Designing a minibinder against a Pontibacillus polyketide cyclase

Target, a polyketide cyclase from Pontibacillus (possibly one domain of it): MTAFSDQVTIAKPKEEVFTFLTSFDNATTIMPNVVKNEILTEGPFGVGTRFKETRLIRGREASSEIEVTEYEPNEKFSVRSELEGLATLYHYKLKSTETGGTEVTFECEINASSLKMKLIKPLFKRIMKKEDGDHVRRMKEAMEEENSEKS

Starting binder, 69 residues: SEDFSEYFNDENVIEGAKLYNKFLKLVEEGGDVDELRAIIDEQEPIANGTLLEFMLEEIKDILEEYLAQ

The target's site combines a helical stretch, from Lys116 to Lys130, with strand and loop residues including Ile57, Arg58, Arg60, Ala62, Ser63 and Leu83. It offers hydrophobic patches, positive charges and exposed backbone. All structures and shifts in binding here come from computation, not measurement. Each candidate makes the stated changes to the running best, initially the starting binder, and is compared with it.

Problem: What happens on changing glutamate 53 to lysine, in helix 4?

Solution: Computed binding stays about level, and the starting binder remains the running best. Glu53 only grazes the target's Arg58, and lysine finds no lasting partner, so the charge reversal seems to have little to disrupt in this pose.

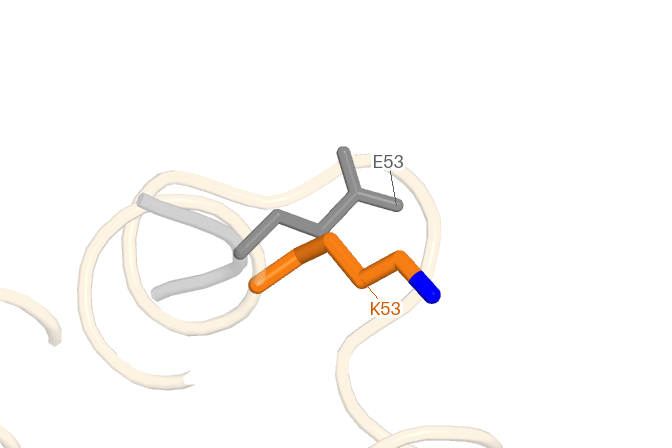
Glutamate 53 to lysine, with no target residue near enough to draw; close-ups show old side chains gray, new ones orange and target residues blue. Dashes in these pictures mark polar contacts in a single prediction; the discussion ignores those that don't recur across predictions.

Problem: What about aspartate 3 to glutamate, in the opening loop, with asparagine 9 to lysine, in helix 1?

Solution: This candidate is predicted to bind better and becomes the running best. Position 9 trades a hydrogen bond to the target's Lys116 for a salt bridge with its Glu84, while position 3 stays marginal. The charge pair may help, but neither change is tested alone.

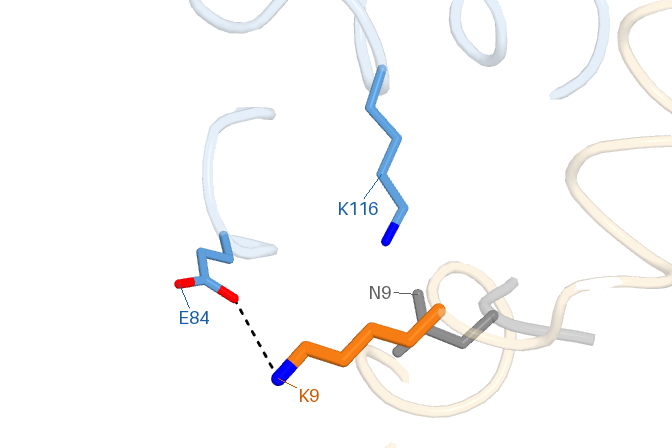
Asparagine 9 to lysine, with the target's Glu84 and Lys116.

Problem: How do phenylalanine 8 to tyrosine, lysine 9 to histidine and isoleucine 62 to aspartate fare together?

Solution: Computed binding goes down, so all are dropped. Phe8 lies against the target's Leu83, Ile120 and Phe124, whereas tyrosine merely brushes Leu83. His9 loses the salt bridge, and the pose shifts. Asp62 turns packing on the target's Arg126 into a salt bridge, apparently too little compensation.

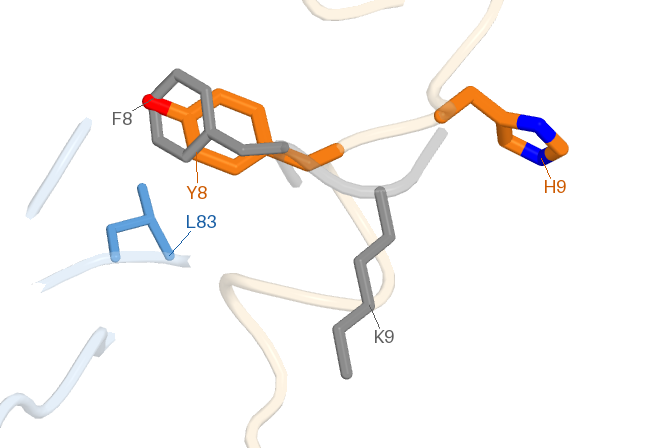
Phenylalanine 8 to tyrosine and lysine 9 to histidine, with the target's Leu83.

Problem: What follows from tyrosine 20 to tryptophan, glutamate 53 to serine and glutamate 65 to aspartate?

Solution: The candidate is far inferior by the score and is discarded. In the running best, Tyr20 of helix 2 meets the target's Pro122, Leu123 and Arg126, Glu53 now pairs with its Arg58, and Glu65 has no stable contact. The candidate cannot be placed reliably, leaving the cause unclear.

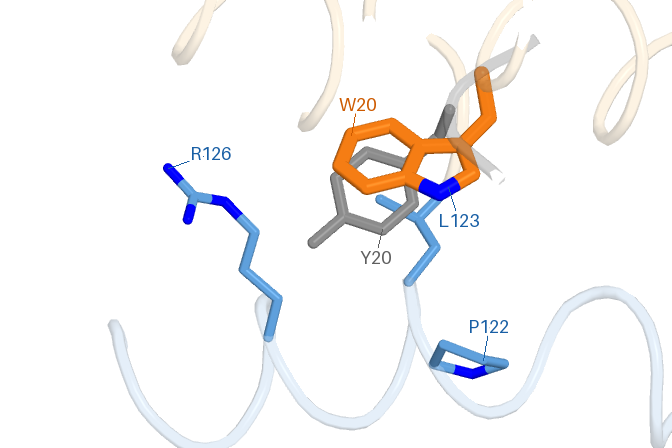
Tyrosine 20 to tryptophan, with the target's Pro122, Leu123 and Arg126.

Problem: What does phenylalanine 54 to isoleucine do in helix 4?

Solution: Computed binding goes up sharply, giving a new running best. Phenylalanine rests on the target's Arg58 and Ile127, isoleucine on its Arg60. The binder's Glu53 gains a salt bridge with Arg60, and its Tyr7 a hydrogen bond to the backbone of the target's Glu61, although the Lys9 bridge disappears. A smaller, branched side chain may let the binder settle better against the strand.

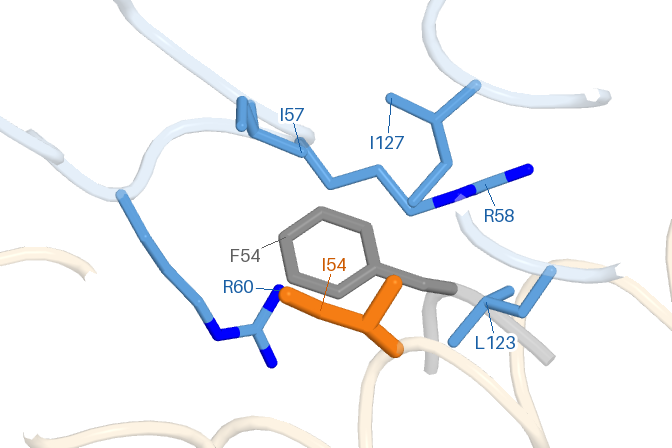
Phenylalanine 54 to isoleucine, with the target's Ile57, Arg58, Arg60, Leu123 and Ile127.

Problem: What comes of asparagine 21 to leucine, methionine 55 to arginine and glutamate 57 to serine?

Solution: The candidate is predicted to bind much worse and is set aside. Asn21 hydrogen-bonds to the backbone of the target's Leu119, Met55 covers its Leu123, and Glu57 pairs with its Arg60. No trustworthy pose emerges for the replacements. Removing two polar partners and putting charge by a hydrophobic patch could each contribute.

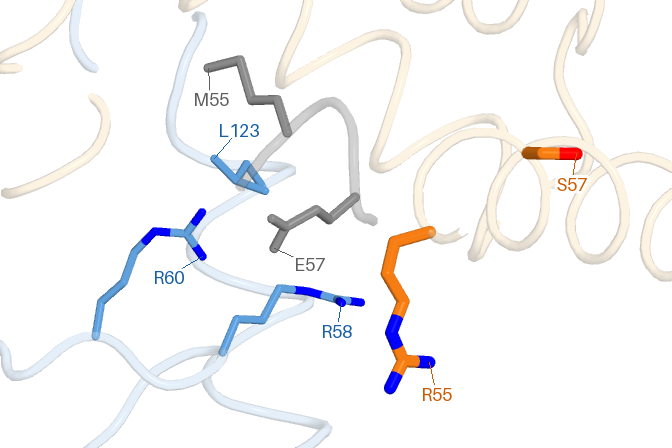
Methionine 55 to arginine and glutamate 57 to serine, with the target's Arg58, Arg60 and Leu123.

Problem: How does threonine 50 to proline fare, near the start of helix 4?

Solution: It is superior by the score and joins the running best. Both residues only skim the target's Arg60, so contacts do not explain the gain. Proline often suits a helix's first turn and may steady this one.

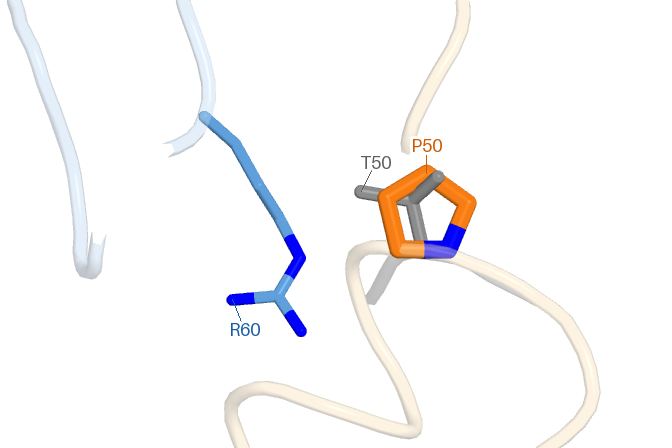
Threonine 50 to proline, with the target's Arg60.

Problem: What is the effect of isoleucine 54 to valine?

Solution: Computed binding goes down, and isoleucine stays. Ile54 touches the target's Ile57 and Arg60, while valine, a carbon shorter, reaches only Ile57. Given the phenylalanine result, this position seems to favor an intermediate size.

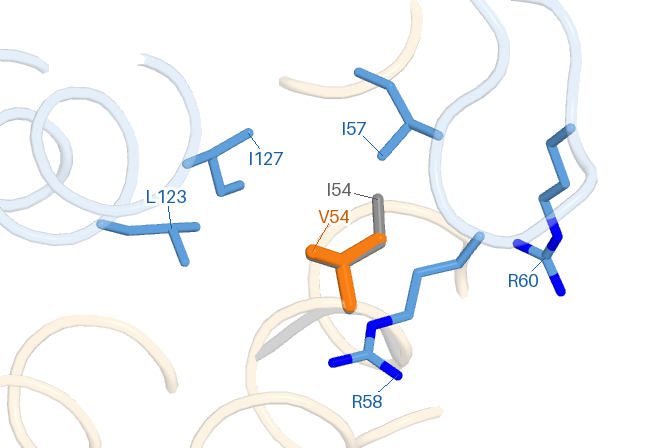
Isoleucine 54 to valine, with the target's Ile57, Arg58, Arg60, Leu123 and Ile127.

Problem: And glutamate 53 to proline?

Solution: The candidate is predicted to bind far worse and is not kept. Proline leans on the target's Arg58 but gives up the salt bridge with its Arg60, and the binder's Tyr7 and Leu51 lose contacts. Lysine was tolerated before that bridge existed, so the lost pairing, distortion of the helix, or both may be responsible.

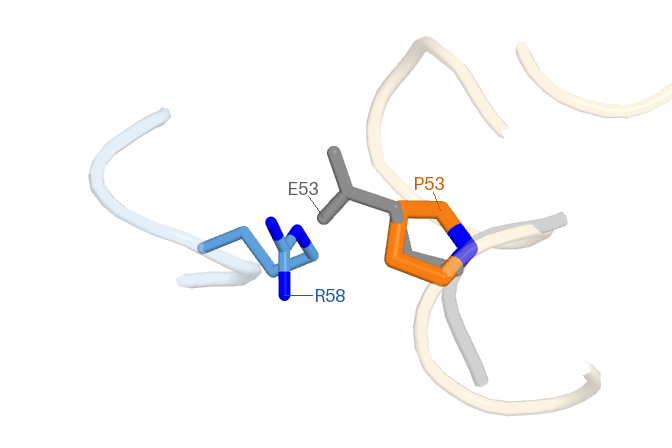
Glutamate 53 to proline, with the target's Arg58.

Problem: What results from isoleucine 14 to asparagine, in helix 2, with isoleucine 62 to glutamine, in helix 4?

Solution: Computed binding goes down steeply, and both isoleucines stay. Position 14 swaps packing on the target's Lys116 for a hydrogen bond, while position 62 still meets its Arg126. The pose moves, breaking the binder's backbone bonds to the target's Ser63. Nonpolar support may matter at either position.

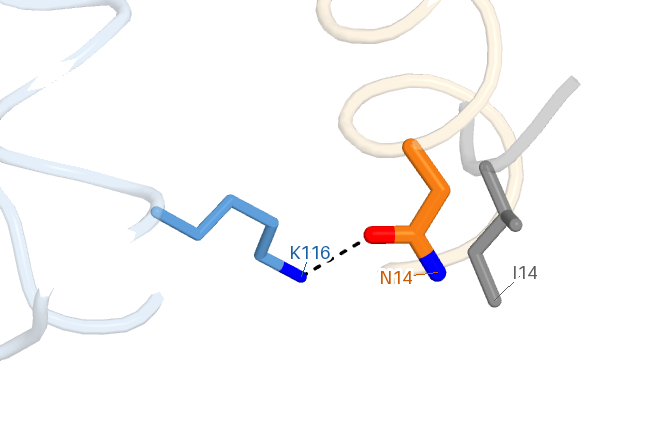
Isoleucine 14 to asparagine, with the target's Lys116.

Problem: What does tyrosine 7 to tryptophan do in helix 1?

Solution: The score is about the same, so tyrosine stays. Its hydrogen bond to the backbone of the target's Glu61 gives way to tryptophan packing on the target's Ile57, Arg60 and Ala62, seemingly an even trade.

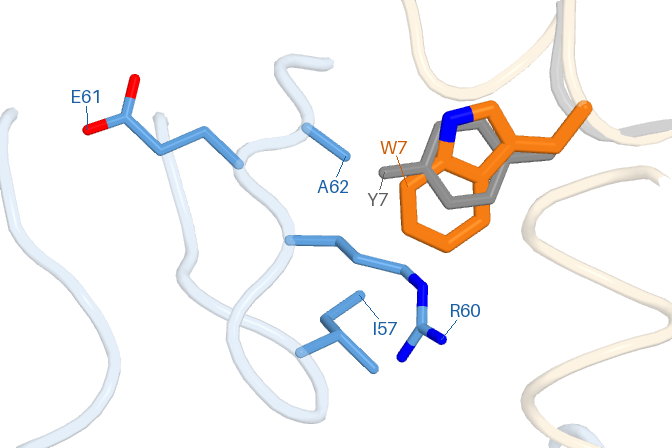
Tyrosine 7 to tryptophan, with the target's Ile57, Arg60, Glu61 and Ala62.

Problem: How does tyrosine 20 to glutamine compare?

Solution: It is inferior by the score and is dropped. Both residues contact the target's Leu123, but the binder's Tyr7, Leu51 and Ile54 lose interactions while its Glu2 and Phe8 gain some. A ring may seat the binder better on this hydrophobic surface than a flexible polar chain.

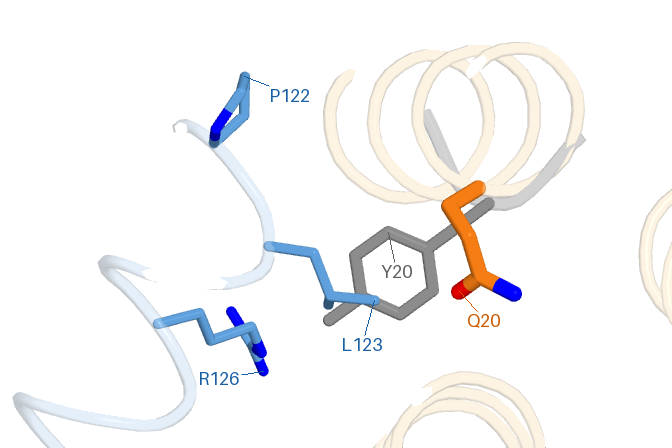
Tyrosine 20 to glutamine, with the target's Pro122, Leu123 and Arg126.

Problem: What happens with glutamate 2 to valine, phenylalanine 4 to leucine and phenylalanine 8 to valine?

Solution: This candidate is predicted to bind better, and all three changes carry forward. Positions 2 and 4 keep their backbone hydrogen bonds to the target's Ser63. Leu4 retains the target's Ala62, Leu83 and Phe124 but loses its Ile57, and Val8 inherits Phe8's contacts with the target's Leu83, Met117 and Ile120. Smaller side chains may fit more easily, though no change can be credited alone.

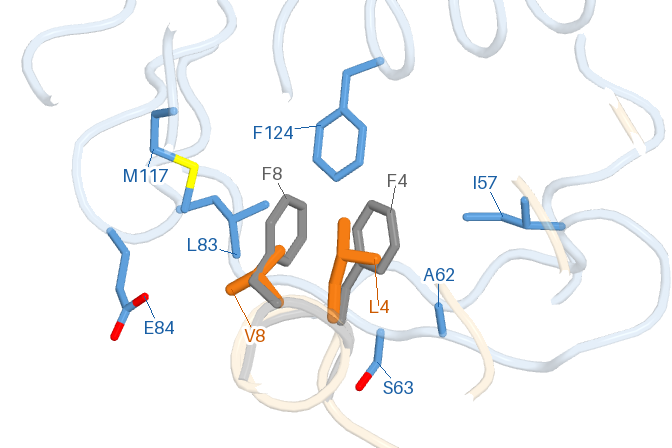
Phenylalanine 4 to leucine and phenylalanine 8 to valine, with target residues including Ala62, Leu83, Met117 and Phe124.

Problem: What about valine 13 to isoleucine, lysine 18 to tyrosine and glutamate 58 to glutamine?

Solution: The candidate is much inferior by the score, leaving the running best unchanged. The binder's Glu58 forms salt bridges with the target's Arg58, Arg126 and Lys130, which neutral glutamine cannot. That is a plausible cause, but position 13 also loses the target's Lys116, and position 18 its Leu119.

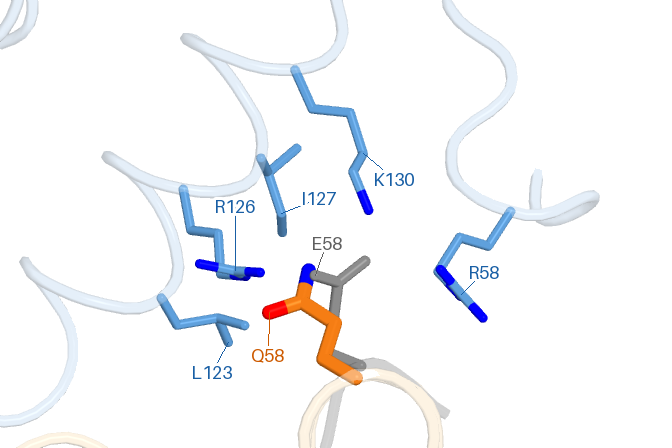
Glutamate 58 to glutamine, with the target's Arg58, Leu123, Arg126, Ile127 and Lys130.

Problem: How does tyrosine 7 to tryptophan fare alongside tyrosine 20 to phenylalanine?

Solution: Computed binding hardly moves, and both tyrosines stay. Trp7 again exchanges the hydrogen bond for broader packing. Phe20 meets the target's Leu123 as tyrosine does, suggesting that the hydroxyl there is dispensable.

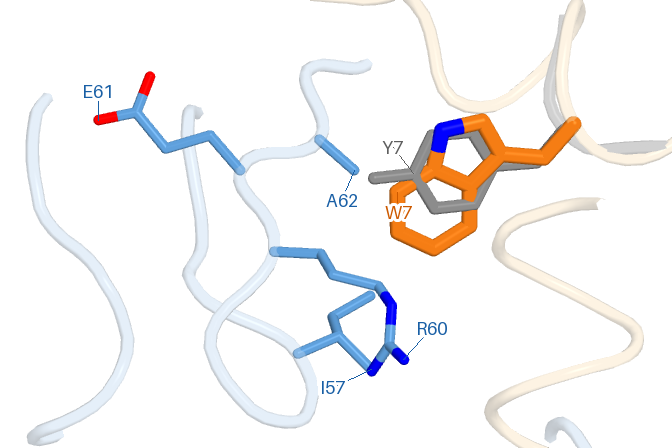
Tyrosine 7 to tryptophan, with the target's Ile57, Arg60, Glu61 and Ala62.

Problem: What follows from lysine 9 to asparagine, proline 50 to glutamine and leucine 51 to valine?

Solution: The candidate is predicted to bind far worse and is discarded. Leu51 nestles against the target's Leu123 and Phe124, while valine scarcely reaches Leu123. Positions 9 and 50 lose only faint contacts. The shortened side chain and the removal of the helpful proline are both suspects.

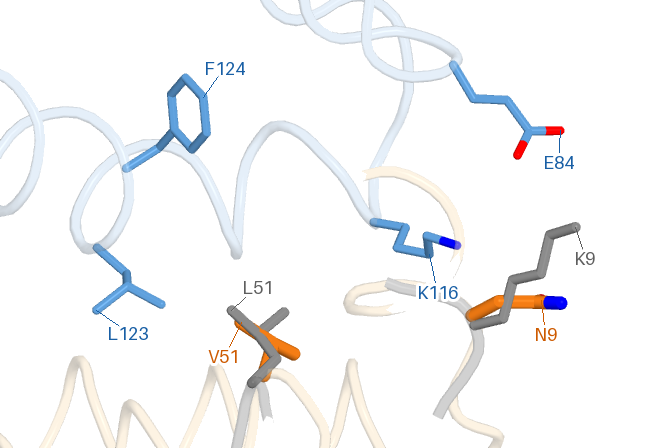
Leucine 51 to valine and lysine 9 to asparagine, with the target's Glu84, Lys116, Leu123 and Phe124.

Problem: What is the effect of leucine 4 to tyrosine, in helix 1?

Solution: Computed binding goes down, so leucine stays. Tyrosine keeps leucine's contacts and adds packing on the target's Ile57, Ser63 and Ser64, so lost contacts are not the explanation. Its bulk or hydroxyl may suit this largely nonpolar spot poorly.

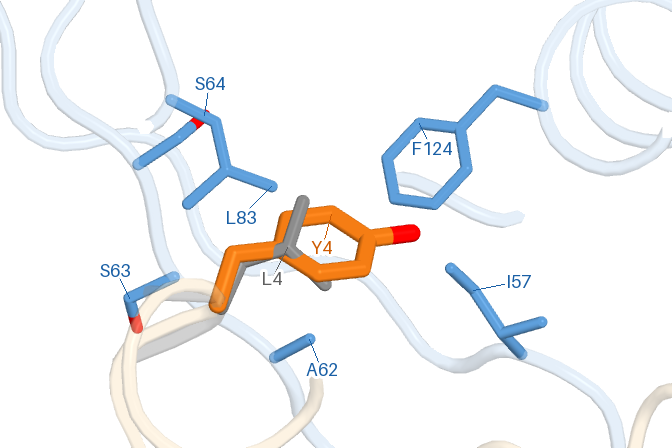
Leucine 4 to tyrosine, with the target's Ile57, Ala62, Ser63, Ser64, Leu83 and Phe124.

The best design overall carries Val2, Glu3, Leu4, Val8, Lys9, Pro50 and Ile54, and is predicted to bind far better than the start, with a confidently modelled interface.

Final binder: SVELSEYVKDENVIEGAKLYNKFLKLVEEGGDVDELRAIIDEQEPIANGPLLEIMLEEIKDILEEYLAQ

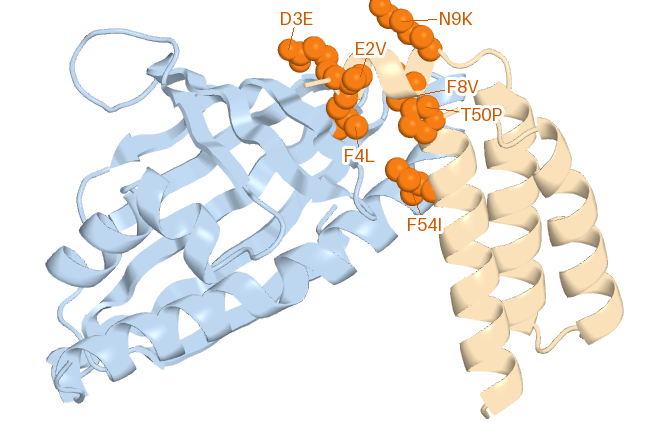
The final complex, target pale blue and binder pale orange, with side chains that differ from the start as orange spheres.

For this target, the predictions favor a binder whose backbone at positions 2 and 4 bonds to the target's Ser63, with compact hydrophobic side chains at 4 and 8 over the target's Leu83, Ile120 and Phe124. They favor aromatic rings at binder positions 7 and 20, proline at 50 and, with the largest single gain, isoleucine at 54.

Evidence from combined changes also supports keeping the binder's Ile14, Leu51, Met55 and Ile62 for nonpolar packing, and its Asn21 for a hydrogen bond to the target's backbone. Acidic residues at binder positions 53, 57, 58 and 61 complement the target's Arg58, Arg60, Arg126 and Lys130. The predictions disfavor tyrosine at 4, glutamine at 20, proline at 53, phenylalanine or valine at 54, and combinations that strip away the acidic cluster's charge or the nonpolar packing.